Editing a nanobody against a cyanobacterial VOC domain protein

The target, a VOC domain-containing protein from Cyanobacteriota: MSLGCSEAFVAIAAQDWPRAIAFYQALLDQPPRPCLENVYAEFHLPGLRLGIFKPGAQHRAEFAQPAQSAFSLCLEVMDLERAIAHLTQLGHPPTQPIVAASHGREVYAYDPEGNRLILHQGTRAGA

The starting nanobody: EVQLVESGGGVVQPGGSLRLSCVASRIDVRKSVIAWYRQTPGNQRDWLATIIAFGMTFYADSVKGRFTVSRDNAKNTVYLQMNSLRPEDTALYYCRDEYNEYWGQGTLVTVSS

Folding the sequences together gives this model.
Amino acid sequence: MSLGCSEAFVAIAAQDWPRAIAFYQALLDQPPRPCLENVYAEFHLPGLRLGIFKPGAQHRAEFAQPAQSAFSLCLEVMDLERAIAHLTQLGHPPTQPIVAASHGREVYAYDPEGNRLILHQGTRAGA
Amino acid sequence: EVQLVESGGGVVQPGGSLRLSCVASRIDVRKSVIAWYRQTPGNQRDWLATIIAFGMTFYADSVKGRFTVSRDNAKNTVYLQMNSLRPEDTALYYCRDEYNEYWGQGTLVTVSS
Repeated sequence: MSLGCSEAFVAIAAQDWPRAIAFYQALLDQPPRPCLENVYAEFHLPGLRLGIFKPGAQHRAEFAQPAQSAFSLCLEVMDLERAIAHLTQLGHPPTQPIVAASHGREVYAYDPEGNRLILHQGTRAGA
Repeated sequence: EVQLVESGGGVVQPGGSLRLSCVASRIDVRKSVIAWYRQTPGNQRDWLATIIAFGMTFYADSVKGRFTVSRDNAKNTVYLQMNSLRPEDTALYYCRDEYNEYWGQGTLVTVSS
């Protein structure tokens, strides 16, 4: 028997919800829709719905160390240097050099809550 | 053209309960974000509760613990269960599809002795 899942999306908790919304709005050049102030908002990426919610105070510890998570938001970009410049302008520059491999190039960055973003540019599909 | 029809409003004594229904058509409530609001004369509509596509729910502090939003996917319907009603809960209640920004027509709730 399968899980019976009919929908899936990614949700992240944001302790500083307004800062997280401002970051993703600027990163994606997309207003959140819907947007319930200090409660919940969504961004619509290619093939992925990203929800951002403000956790209750009693759940704070559950979400305290996002940088230690095995999960990452992987973003395929058309121009890695341009994406790095954009993140730098937002105050979130990658701190490690680009890693090159046979499949393309990638770099890690972090959102305001410390969640890992993997920016990847493929050798052919990224064109 | 989204259509939302609220029902279940009426007159109830303080401390009583009502369940409001929001029947949707031309959208799938499973894949939408549906919220409940209320409005008193001369005031802005106040947000009360929201149910999102995954079924996670959020509440305004003023109704937390008294109101519950729920969804029946087979009937394409969102409910607002209102318990421990107070005179200040008297208002016109609306549901809204937050993706399409469509409002229902509203259903009146009156809490009076």

The site lay mainly on target strands, offering nonpolar and aromatic surface at Pro34, Leu36, Val39, Tyr40 and Phe53, with charged Glu42 and Arg49 nearby and loop residues Glu7 and Phe9 alongside. Numbering is sequential along each chain, not by an antibody scheme. All structures and binding outcomes here were computed, and none was measured. Each trial was compared with the parent, the best design up to that point.

The first trial, A53W/F58I, lowered predicted affinity. In the binder's CDR2, Ala53 had only grazed target Arg49, while Phe58 had rested against target Val39, Tyr40 and Phe53. The variant could not be placed reliably, so the effects of added bulk and a lost ring remained unresolved.

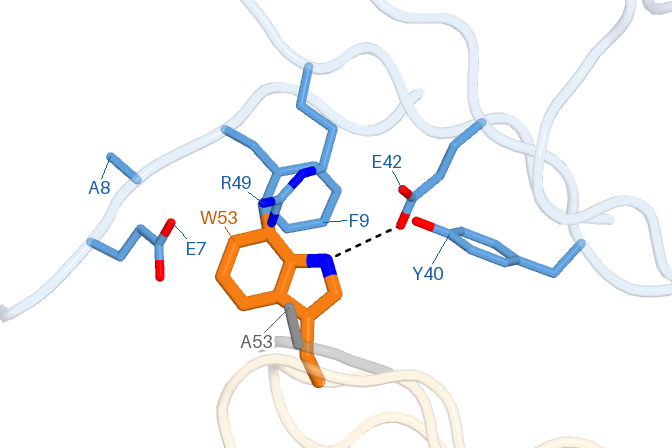
A53W near target Phe9 and Arg49, with the old side chain gray, the new one orange and target residues blue. Dashes in these pictures mark polar contacts in a single prediction; the description keeps to bonds found in a majority of the models.

The model suggested that I52S/Y99E left affinity far lower than before. Binder Ile52 had touched target Tyr40, and Tyr99 in CDR3 had met target Pro34 and hydrogen-bonded to Glu42. No dependable pose emerged. Serine offers little nonpolar surface, and the new glutamate may have been repelled by Glu42.

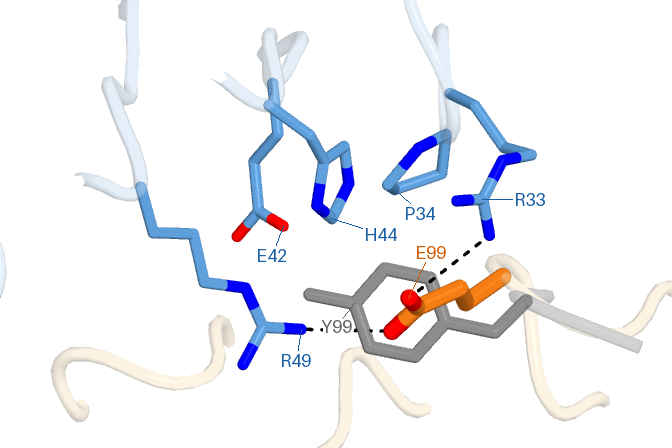
Y99E with target Arg33, Pro34 and Glu42.

The outcome of K31R/T50L was a predicted gain in binding. In CDR1, binder Lys31 had simply touched target Glu7, whereas arginine formed a salt bridge with it. In CDR2, Leu50 kept threonine's contact with target Leu36 and also reached Tyr40, while binder Glu98 picked up Leu36. Charge pairing and fuller nonpolar packing could each have helped. This variant became the parent.

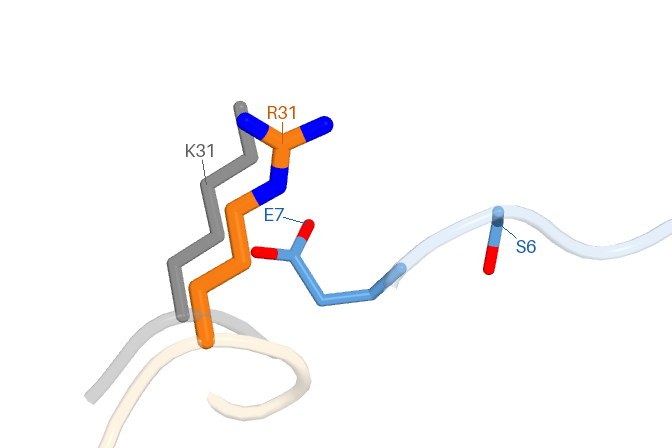
K31R beside target Ser6 and Glu7.

For the I52Y/F58W variant, predicted affinity declined sharply. Binder Ile52 had lain against target Tyr40, and Phe58 against target Val39 and Phe53. With larger aromatics at both positions, the model found no convincing complex, perhaps for lack of room.

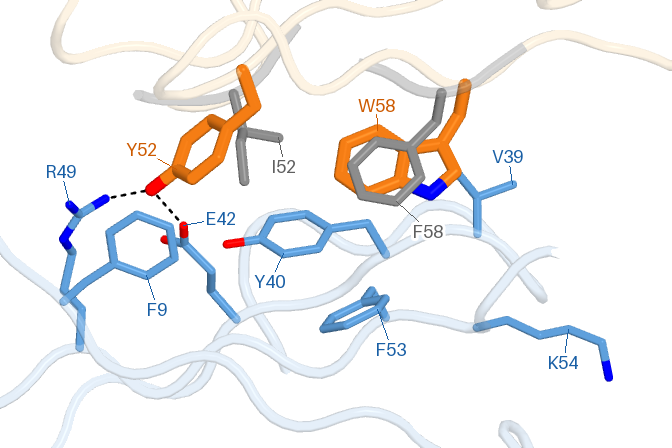
F58W and I52Y around target Val39, Tyr40 and Phe53.

Predicted binding under I52V/Y99L was improved. Binder Val52 held target Tyr40 as isoleucine had. In this parent, Tyr99 had leaned on target His44; leucine met Pro34 instead and kept the backbone hydrogen bond to target Arg33. An aliphatic side chain plausibly suited proline's nonpolar ring, though neither edit was tested alone. Both were carried forward.

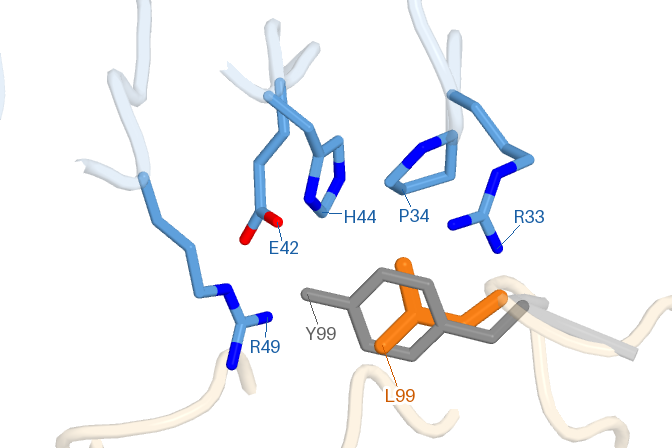
Y99L near target Arg33, Pro34 and His44.

Introducing A53I/F58I decreased modelled affinity. Binder Ile53 added target Arg49 to alanine's contact with Phe9. Ile58, however, retained only target Val39, losing Tyr40 and Phe53. The missing aromatic packing seemed the likelier cost.

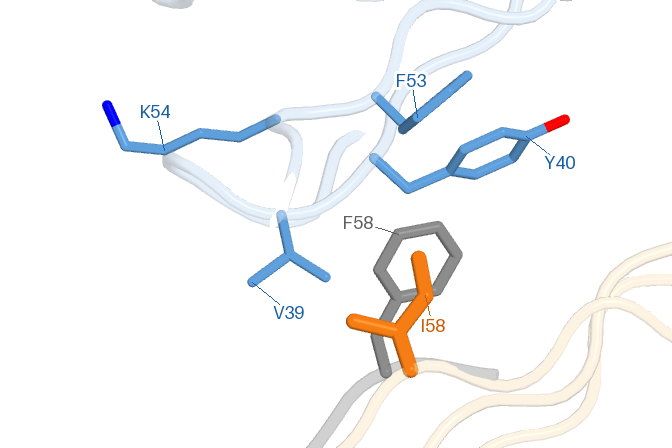
F58I facing target Val39, Tyr40 and Phe53.

Next came L50R/F54L/L99R, which greatly lowered predicted affinity. Binder Leu50 had covered target Leu36 and Tyr40, Phe54 had met target Phe9 and Ala11, and Leu99 had sat against target Pro34. The variant's pose was uncertain, but placing charges against nonpolar surface, with Arg99 also near target Arg33, may have been costly.

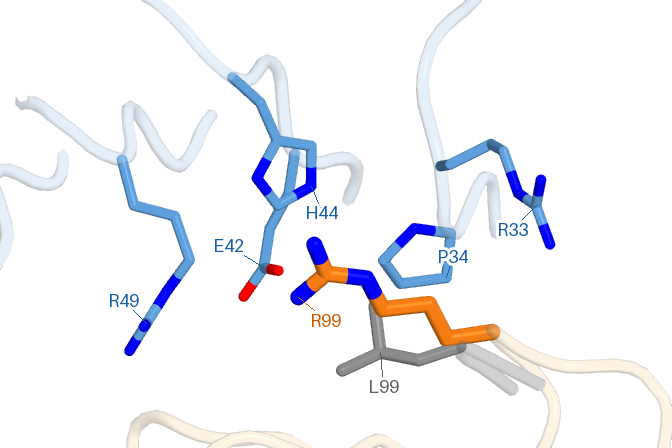
L99R near target Arg33, Pro34 and Glu42.

The model suggested that R31K/F54G left affinity about where it was. Binder Lys31 lost the salt bridge to target Glu7 but kept a backbone hydrogen bond to Arg49. Gly54 gave up target Ala11 and only brushed Phe9, while binder Met56 shifted from target Phe53 to Phe9. Neither the salt bridge nor the ring at position 54 appeared essential, although the edits might have offset each other. The parent was retained.

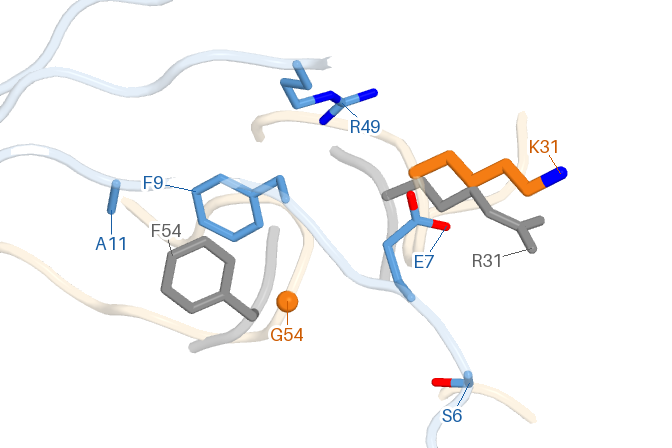
R31K and F54G with target Glu7, Phe9, Ala11 and Arg49.

The outcome of L50G/F54V was a large predicted loss of binding. Binder Gly50 made no lasting contact where leucine had covered target Leu36 and Tyr40. Val54 kept target Phe9 but lost Ala11. Since glycine at 54 had been tolerated in the previous trial, the gap at 50 was the stronger suspect.

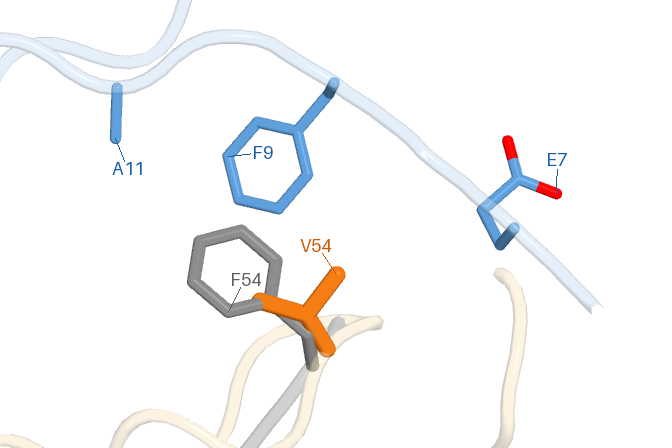
F54V beside target Phe9 and Ala11.

For the F58S/E98A variant, computed affinity declined. Binder Ser58 scarcely reached target Val39 and lost Tyr40 and Phe53, while Ala98 kept target Pro34 but lost Leu36. Nearby, binder Leu50 traded target Tyr40 for Val39, and Leu99 traded target Pro34 for Arg33. The smaller side chains apparently left the nonpolar surface less well covered.

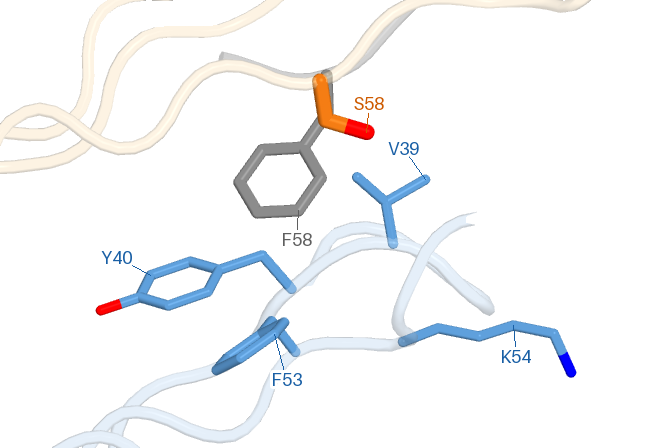
F58S opposite target Val39, Tyr40 and Phe53.

Predicted binding under L50I/F54K/F58W was severely impaired. The edits altered branching beside target Leu36, put a charge where the binder had met Phe9 and Ala11, and enlarged the ring facing Val39, Tyr40 and Phe53. Without a trustworthy pose, no single cause could be identified.

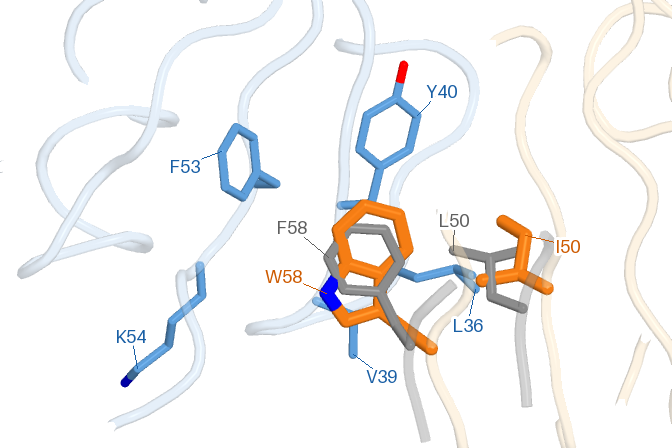
F58W and L50I near target Leu36, Val39, Tyr40 and Phe53.

Introducing A53T/F58S decreased predicted affinity. Binder Thr53 touched target Phe9 just as alanine had, but Ser58 again left the target's Tyr40 and Phe53 and only skimmed Val39. Binder Met56 gained target Tyr40, evidently too little to make up the difference.

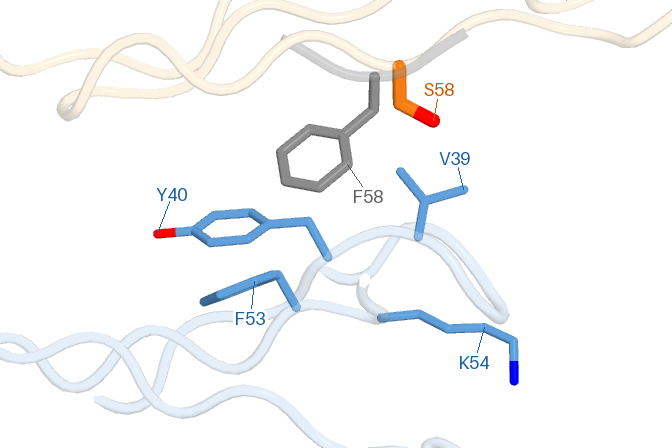
F58S with target Val39, Tyr40 and Phe53.

A53L/F54A kept predicted affinity essentially unchanged. Binder Leu53 reached beyond target Phe9 to Glu7 and Arg49, while Ala54 held Phe9 and released Ala11. Packing gained at one position may have balanced packing lost at the next. The edits were not kept.

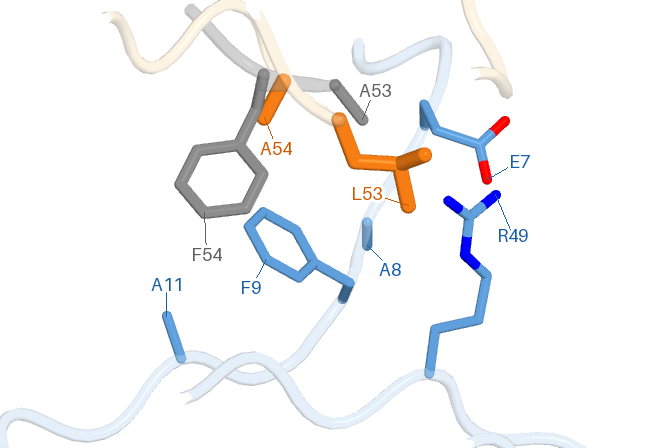
A53L and F54A among target Glu7, Phe9, Ala11 and Arg49.

The model suggested that V52F/E98F left affinity much lower than before. Binder Val52 had fitted against target Tyr40, and Glu98 against Pro34 and Leu36. No reliable arrangement was found for the variant. As with tyrosine earlier, a ring at 52 may have been too bulky, though the one at 98 could also have interfered.

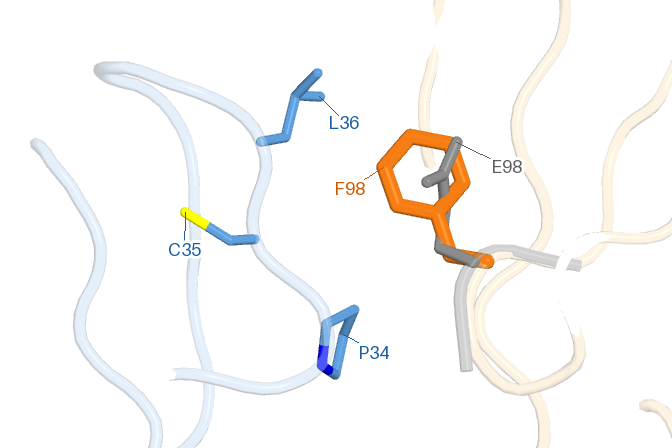
E98F beside target Pro34, Cys35 and Leu36.

The outcome of A53I/F54A/G55N was a predicted gain in binding. Binder Ile53 met target Phe9 and Arg49, Ala54 kept Phe9, and Asn55, like glycine, made no stable contact. Binder Met56 gained target Phe9 and Ala11, possibly using space vacated by the ring at 54. The gain came despite binder Arg31 now lying near the like-charged target Arg49. The contacts did not show whether Asn55 contributed, and all three edits entered the parent.

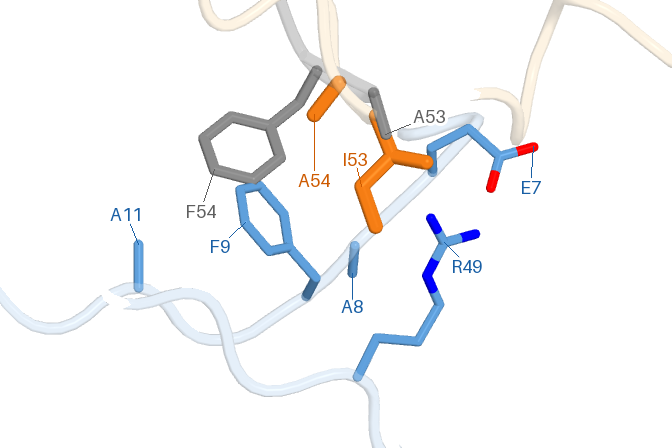
A53I and F54A with target Phe9, Ala11 and Arg49.

For the M56L/F58Y variant, predicted affinity fell steeply. Binder Met56 had spanned target Phe9, Ala11 and Phe53, but leucine reached only Phe9. Tyr58 kept all of phenylalanine's partners. The contacts pointed to methionine's lost reach, although a penalty for burying tyrosine's hydroxyl could not be excluded.

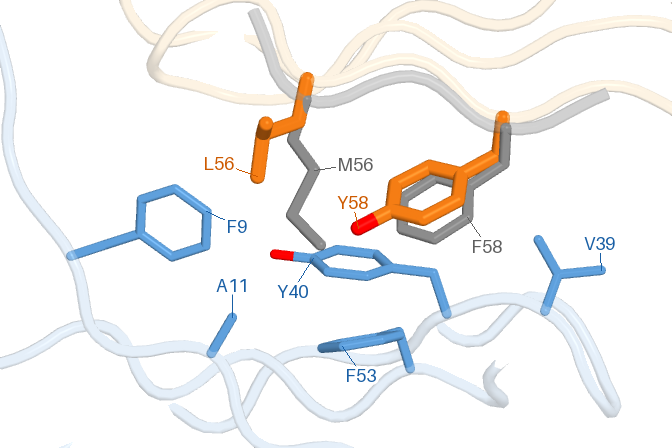
F58Y and M56L against target Phe9, Ala11, Val39, Tyr40 and Phe53.

Modelled binding under R30H/V52G was heavily impaired. Binder His30 lost arginine's contact with target Glu7, and Gly52 lost target Tyr40, as did binder Leu50. Binder Arg31 no longer sat close to target Arg49, but any relief from repulsion was apparently outweighed by the lost packing.

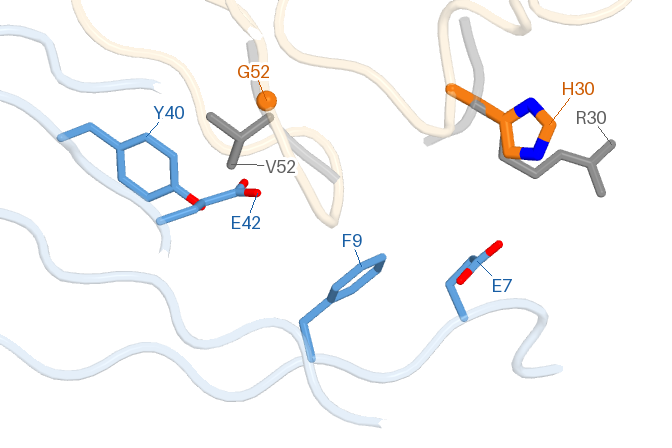
V52G and R30H near target Glu7 and Tyr40.

The best design overall carried K31R/T50L/I52V/A53I/F54A/G55N/Y99L. It was predicted to bind far better than the starting nanobody, with a confidently modelled interface.

Its sequence: EVQLVESGGGVVQPGGSLRLSCVASRIDVRRSVIAWYRQTPGNQRDWLALIVIANMTFYADSVKGRFTVSRDNAKNTVYLQMNSLRPEDTALYYCRDELNEYWGQGTLVTVSS

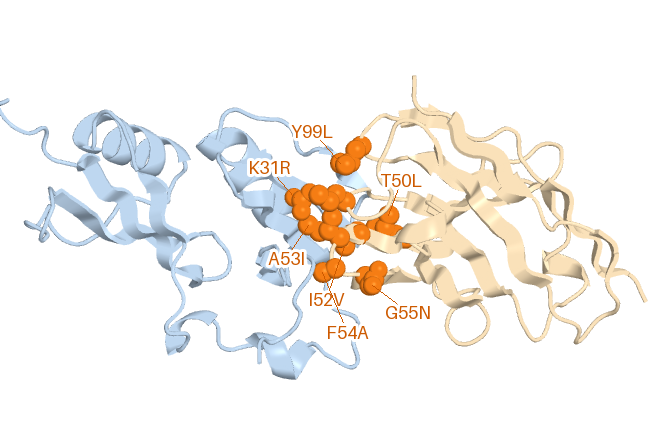
The whole final complex, with the target pale blue, the binder pale orange and side chains that differ from the start as orange spheres.

The predictions favored well-fitted nonpolar side chains over the target's Leu36, Val39, Tyr40 and Phe53. On the binder, that meant leucine at 50, a compact branched residue such as valine at 52, and phenylalanine at 58, supported by the untouched framework Trp47. Around target Phe9 and Ala11, they favored isoleucine at 53 and long, flexible methionine at 56, while 54 could be small and the role of Asn55 remained unclear. Binder Val33, Glu98 and Leu99 covered target Pro34, and arginines at 30 and 31 suited target Glu7, although the salt bridge appeared dispensable.

The predictions disfavored variants with glycine or arginine at binder position 50, glycine, serine or an aromatic ring at 52, a charge at 99, leucine at 56, or any tested replacement of Phe58. Because edits always came in groups, these preferences were inferences, best supported where different combinations agreed, as at positions 52 and 58.